Designing a minibinder for an IclR-type helix-turn-helix protein

The target is an HTH iclR-type domain-containing protein from Microbacterium, where HTH stands for helix-turn-helix. Its site is a mostly helical surface with both charged and hydrophobic side chains, and our binder is a helical protein of 92 residues.

Target sequence: MPVKPDPSYDDAVTLVRNRTHLRVVEYIREHPAAYVSDILDGTETPKGTLGRVLRALVELGVLTIDVPPEKRGTGRNYRYTVDETRVRELLTALETELLGDFSPPQ

Starting binder: SFEEDYEELMKEIDAEIEELKKNKENRATQIAALILLIIDFFDELLKRALKKIEEEGGEEAEEEEEEVEEIIDEMTTKALKLLIRKLKKALS

The binder's second helix faces target Val16, Arg19 and Arg23. Its third helix runs from target Thr49 and Arg52, past Arg17 and Asn18, to Tyr9, Asp10, Glu97 and Leu98. Every structure and binding verdict here comes from computation, with no experimental measurement behind it. Each candidate is made from the best design so far and compared with it.

1. Q: What is your verdict on D40Q: a help, a hindrance, or neither for binding? A: A large hindrance, by prediction. Binder Asp40, on the second helix, forms a salt bridge with target Arg19. With glutamine there, the binder cannot be placed on the target with confidence. Glutamine can make hydrogen bonds but has no charge, so the likely loss is the attraction to the arginine. We keep the starting design.

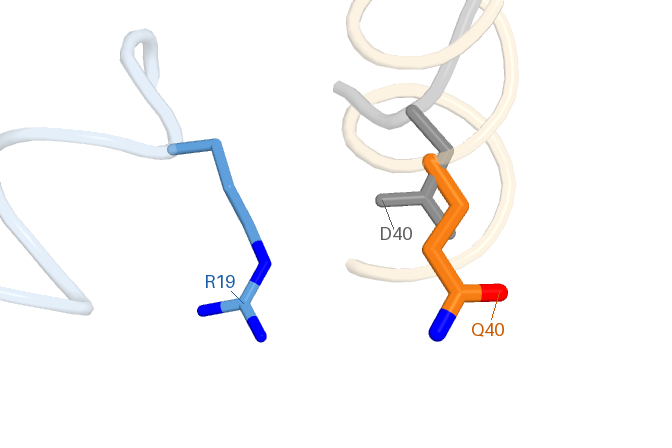
D40Q beside target Arg19, with the old side chain gray, the new one orange and target residues blue, as in all the close-ups. Only one of the repeated predictions is pictured each time, with dashes for its possible hydrogen bonds; the description keeps to bonds found in a majority of the models.

2. Q: The R27Y variant and the best design so far bind about equally. True or false? A: False; the variant is predicted to bind better. Binder Arg27, on the second helix, has no steady target contact, whereas tyrosine brushes target Leu99. Binder Lys88 also gains a contact with target Leu98. An aromatic ring plausibly suits this hydrophobic patch better than a charged group, though so light a touch may not be the whole explanation. R27Y is carried forward.

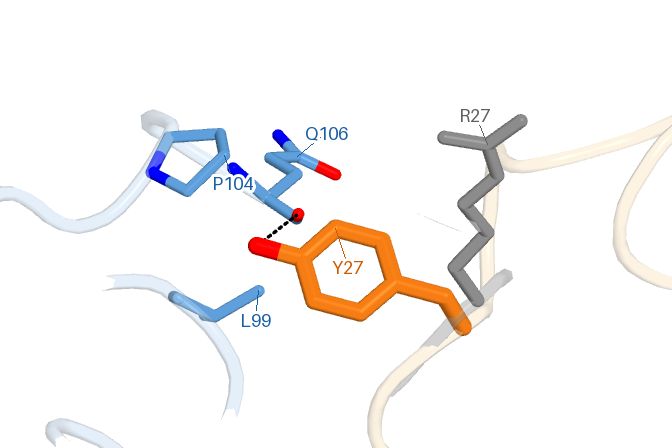
R27Y with target Leu99, Pro104 and Gln106.

3. Q: Is I39V/A61E worth pursuing for binding? A: Yes, it is predicted to bind better. Binder Ile39, on the second helix, rests against target Arg17 and Arg19, and the smaller valine keeps those contacts. Position 61, on the third helix, has no steady target contact as alanine or glutamate. Valine may fit more comfortably, or the added negative charge may suit an arginine-rich site, but the contacts do not settle it and neither swap is tried alone. Both join R27Y in the best design so far.

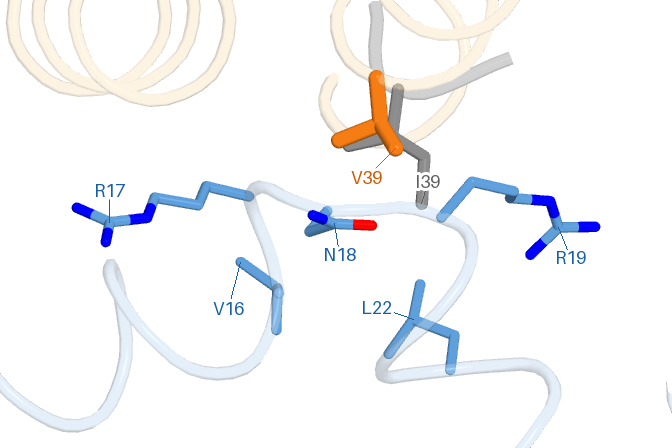
I39V with target Val16, Arg17, Asn18, Arg19 and Leu22.

4. Q: Does S92Q bind the target more tightly than the best design so far? A: No, about as tightly in the model. Ser92 is the binder's last residue, in a loop beyond the third helix. Neither it nor the longer glutamine holds a steady contact with the target, so the swap seems to have little to act on. Serine stays.

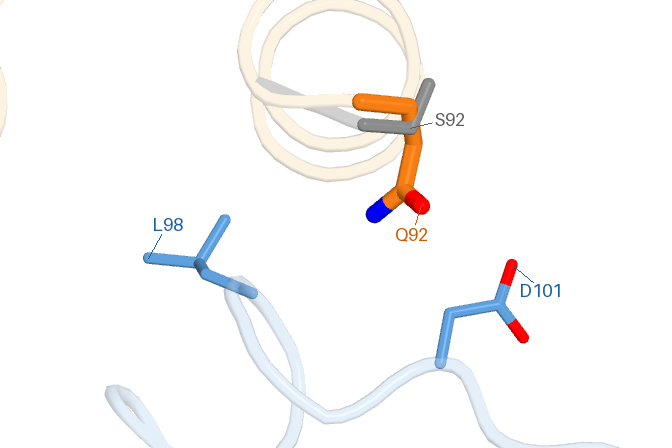
S92Q with target Leu98 and Asp101.

5. Q: Would you call A28K/I72M a help, a hindrance, or neither? A: Neither, really, as computed. On the binder's second helix, Ala28 has no steady target contact, while lysine reaches target Glu95 to form a salt bridge. Position 72, on the third helix, stays out of contact. Elsewhere, binder Tyr27 gains target Pro104 and binder Leu80 loses target Val13. Gains and losses may cancel, or a bridge at the edge of the site may be worth little. Neither swap is kept.

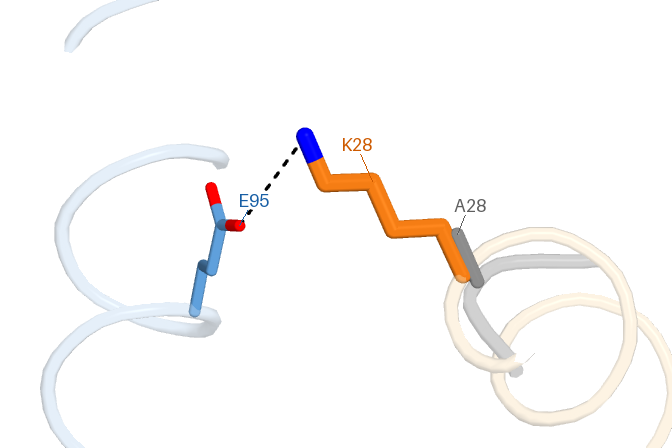
A28K with target Glu95.

6. Q: E69K leaves binding about where it is. True or false? A: False; predicted binding is far worse. Binder Glu69, on the third helix, lies against target Thr49, hydrogen-bonds to it and forms a salt bridge with target Arg52. The lysine variant yields no reliable model of the complex. Reversing the charge presumably replaces attraction to Arg52 with repulsion. Glutamate stays.

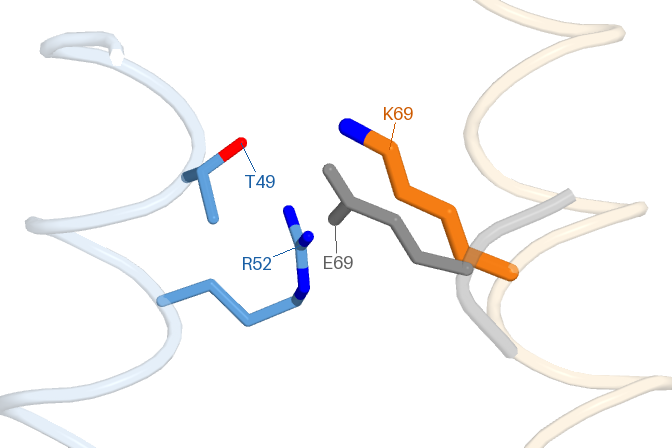
E69K with target Thr49 and Arg52.

7. Q: Is E70D worth pursuing? A: Not for binding, which is predicted to be about unchanged. Binder Glu70 is next in sequence to Glu69, but a helix turns about a hundred degrees per residue, so neighbors point in different directions. Neither glutamate nor the shorter aspartate makes a steady target contact here, and the charge is the same. We pass over it.

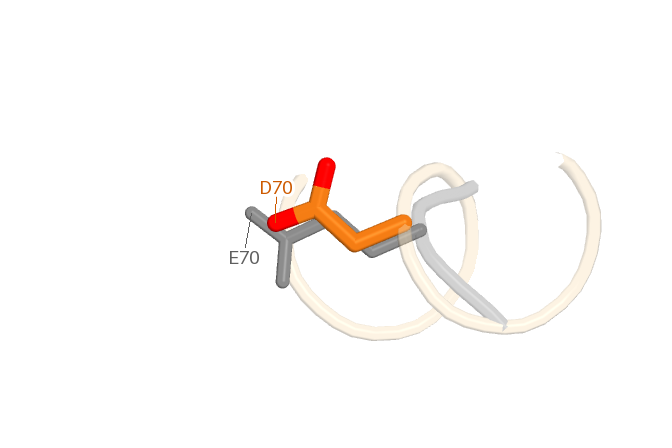
E70D, with no target residue close enough to be drawn.

8. Q: Does F2Y tighten the binder's hold on the target? A: No, the modelled hold is about the same. Binder Phe2 sits at the start of the first helix, away from the interface. Tyrosine adds a hydroxyl group to the ring but likewise finds no steady partner on the target. Phenylalanine stays.

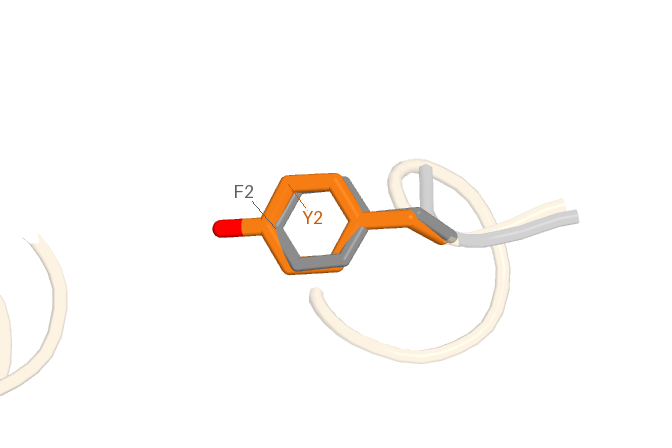
F2Y, with no target residue near enough to appear.

9. Q: How do you judge E66V/D73H: a help, a hindrance, or neither? A: A hindrance, by prediction. Both positions are on the binder's third helix. Glu66 lies against target Arg52, as does valine. Asp73 contacts target Arg17, forms a salt bridge with it and hydrogen-bonds to target Asn18; histidine touches both residues but makes neither bond. Binder Glu69 also loses its hydrogen bond to target Thr49. Removing acids from beside arginines is a plausible cause, though we cannot divide the cost between the swaps. Both are dropped.

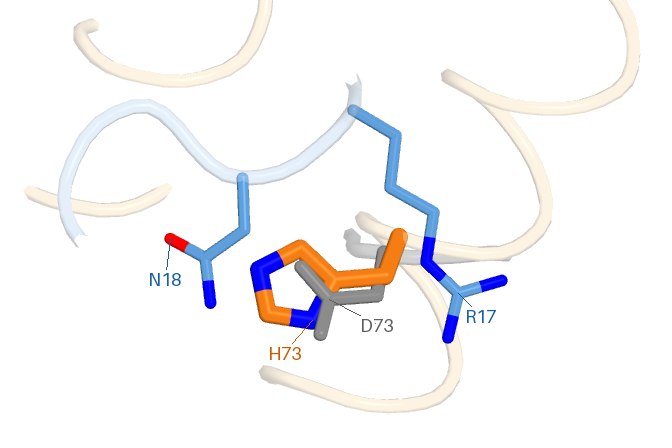
D73H with target Arg17 and Asn18.

10. Q: L36R/K81V binds about as well as the best design so far. True or false? A: False; it is predicted to bind far worse. Binder Leu36, on the second helix, grazes target Arg19 and Leu22. Binder Lys81, on the third, leans on target Tyr9 and forms a salt bridge with target Asp10. The variant's position on the target is too uncertain for us to read new contacts. Arginine would bring positive charge near Arg19, and valine cannot pair with Asp10, so either swap could be responsible. We keep neither.

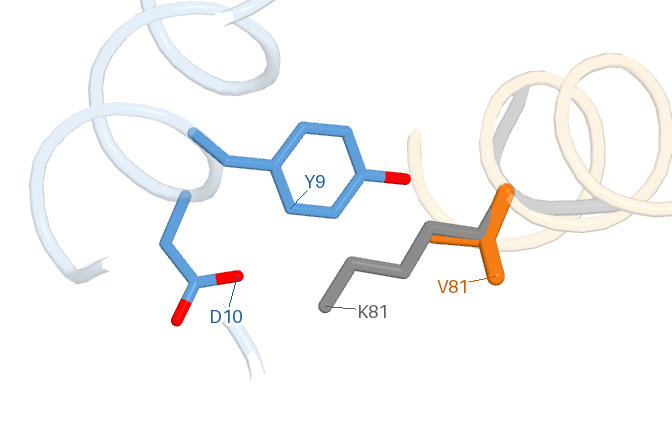
K81V with target Tyr9 and Asp10, the variant laid onto the earlier design's pose.

11. Q: Is there a binding reason to pursue E54K? A: No, predicted binding is essentially unchanged. Binder position 54, late in the second helix, has no steady target contact with either side chain. This is the same charge reversal as E69K, and the contrast suggests that charge matters most where it directly faces a partner. The swap is left behind.

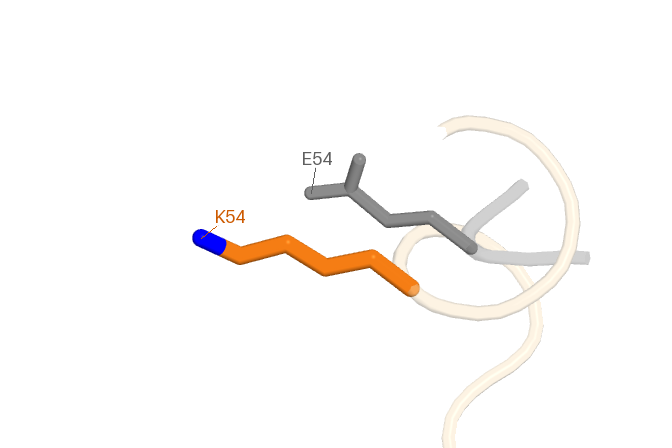
E54K, with no target residue within drawing distance.

12. Q: Does D73Y/T76V bind more tightly than the best design so far? A: No, far less tightly in the prediction. Replacing binder Asp73, tyrosine touches target Arg17 and Asn18 and keeps a hydrogen bond to Asn18, but the salt bridge to Arg17 is gone. One helical turn along, valine contacts Arg17 as Thr76 does. Binder Leu80 loses target Val13. Both candidates that replace Asp73 lose its salt bridge and fare worse, which points to a need for the acid, although each carries a second swap. We discard this pair.

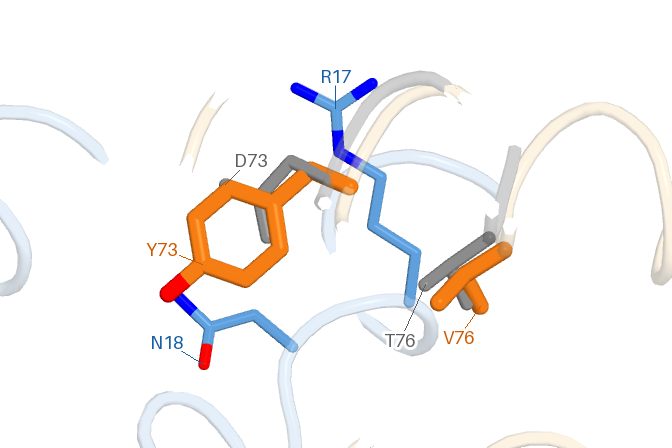
D73Y/T76V with target Arg17 and Asn18.

13. Q: What do you make of D43E: a help, a hindrance, or neither? A: A hindrance, as computed. Binder Asp43, on the second helix, rests against target Arg19 and forms a salt bridge with target Arg23. Glutamate does the same, so the contacts do not explain the decline. Perhaps its extra methylene group makes the geometry less comfortable, or its greater flexibility costs more to restrain. Aspartate stays.

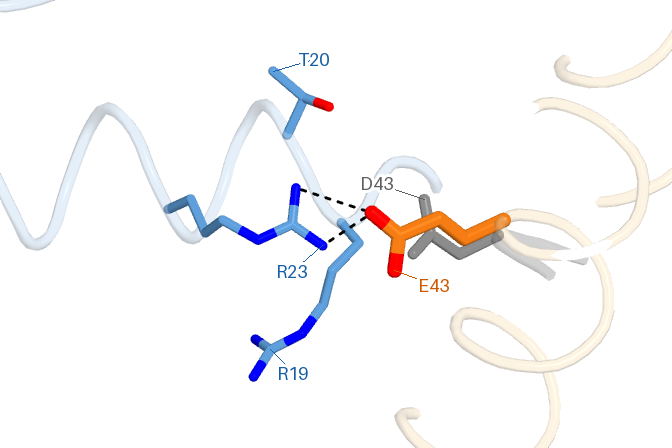
D43E with target Arg19, Thr20 and Arg23.

14. Q: L87I and the best design so far bind about equally. True or false? A: True, according to the prediction. Binder Leu87, near the end of the third helix, sits against target Leu98, and so does isoleucine. The two are equally large and hydrophobic, and this contact apparently tolerates their different branching. With nothing gained, we keep leucine.

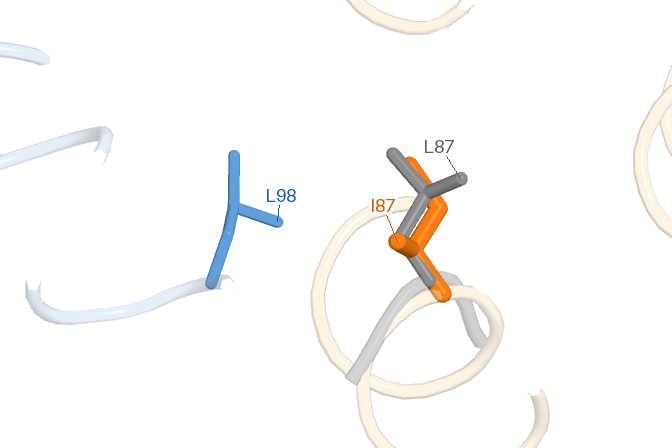
L87I with target Leu98.

15. Q: Should we pursue I35H/T76V for binding? A: No, it is predicted to bind far worse. Binder Ile35, on the second helix, lightly touches target Val16 and Leu94, while binder Thr76 contacts target Arg17. No trustworthy arrangement of the complex emerges for the variant. Histidine's polar ring may sit poorly among hydrophobic side chains. However, T76V also appears in candidate 12 and is never tried alone, so it may contribute to both declines. Neither swap is kept.

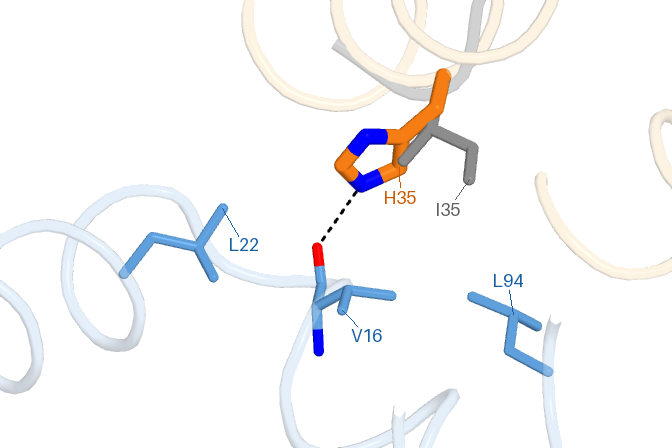
I35H with target Val16, Leu22 and Leu94.

16. Q: Does I35F give tighter binding than the best design so far? A: No, modelled binding is less tight. Where binder Ile35 only skims target Val16 and Leu94, phenylalanine presses against Leu94 and Leu98. Meanwhile, binder Leu80 loses target Val13. The larger ring may gain local contact by nudging the neighboring helix out of register. Together with the histidine candidate, this suggests that a ring fits poorly here, even a hydrophobic one. Isoleucine stays.

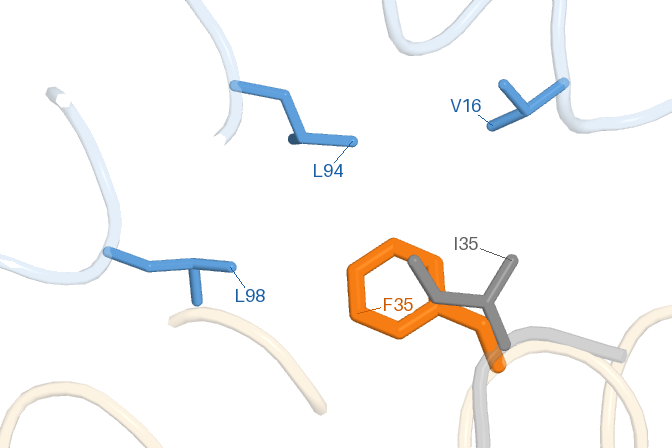
I35F with target Val16, Leu94 and Leu98.

17. Q: Your verdict on L36F/I84Q: a help, a hindrance, or neither? A: A large hindrance, by prediction. Phenylalanine makes fuller contact with target Arg19 and Leu22 than binder Leu36 does. On the third helix, binder Ile84 nestles against target Tyr9, Leu94 and Leu98; glutamine loses Leu94, keeps the others and hydrogen-bonds to Tyr9 and target Glu97. The surroundings shift too. Binder Ile31, Ile35 and Leu91 gain contacts with target Leu99, Leu98 and Phe102, respectively, while binder Leu80, Lys81 and Leu87 lose theirs with target Val13, Tyr9 and Leu98. The new hydrogen bonds may not repay putting a polar group in a hydrophobic patch, or the bulky ring may displace the binder. Both swaps are dropped.

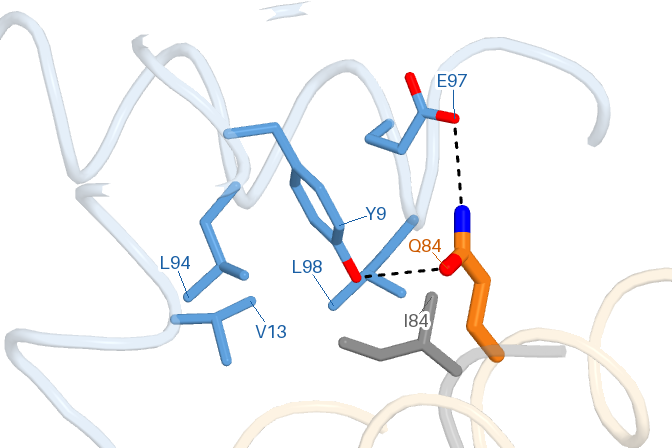
I84Q with target Tyr9, Val13, Leu94, Glu97 and Leu98.

18. Q: E69N binds about as well as the best design so far. True or false? A: False; it is predicted to bind worse. Asparagine still touches target Arg52, but lacks binder Glu69's salt bridge and no longer reaches target Thr49. Binder Glu66 also loses Arg52, and binder Asp73 loses its hydrogen bond to target Asn18. A shorter, neutral side chain costs less than lysine does here, consistent with lost attraction in both cases and added repulsion for lysine. Glutamate stays.

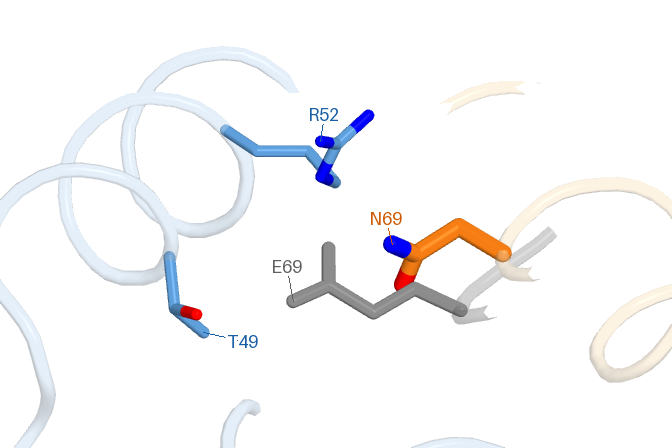
E69N with target Thr49 and Arg52.

The best design overall is candidate 3, carrying R27Y/I39V/A61E. It is predicted to bind far better than the starting design, and its interface is modelled with confidence.

Final binder: SFEEDYEELMKEIDAEIEELKKNKENYATQIAALILLIVDFFDELLKRALKKIEEEGGEEEEEEEEEVEEIIDEMTTKALKLLIRKLKKALS

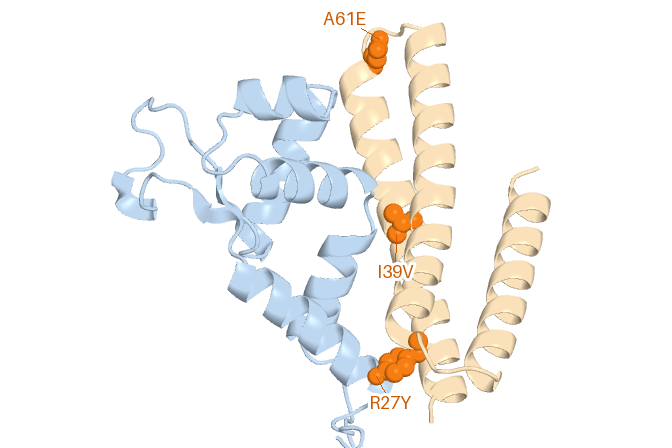
The whole final complex, with the target pale blue, the binder pale orange and the side chains that differ from the start shown as orange spheres.

What does this target want from a binder? The predictions favor acids facing its arginines: binder Asp40 at Arg19, Asp43 at Arg23, and Glu69 at Arg52 and Thr49. Single swaps support each of these, and at position 43 the shorter acid is preferred. Binder Asp73 at target Arg17 and Asn18 appears to belong with them, on the evidence of paired swaps. Where the target is acidic, the final model pairs binder Lys81 with Asp10 and Lys88 with Glu97.

Alongside these charges, the predictions favor keeping aliphatic side chains at binder positions 35, 36, 80, 84 and 87, with Ile84 meeting target Tyr9, Leu94 and Leu98, and either leucine or isoleucine at 87. Leu80 is never swapped, and positions 36 and 84 change only in pairs, so their case is less direct. Tyrosine is favored over arginine at 27, near target Leu99, and Val39 with Glu61 is favored as a pair.

The predictions argue against neutralizing or reversing the acids that meet arginines, putting a ring at 35, or assuming that a new contact means a better fit. The swaps tried at binder positions 2, 54, 70 and 92, which have no steady target contact, leave predicted binding about where it is.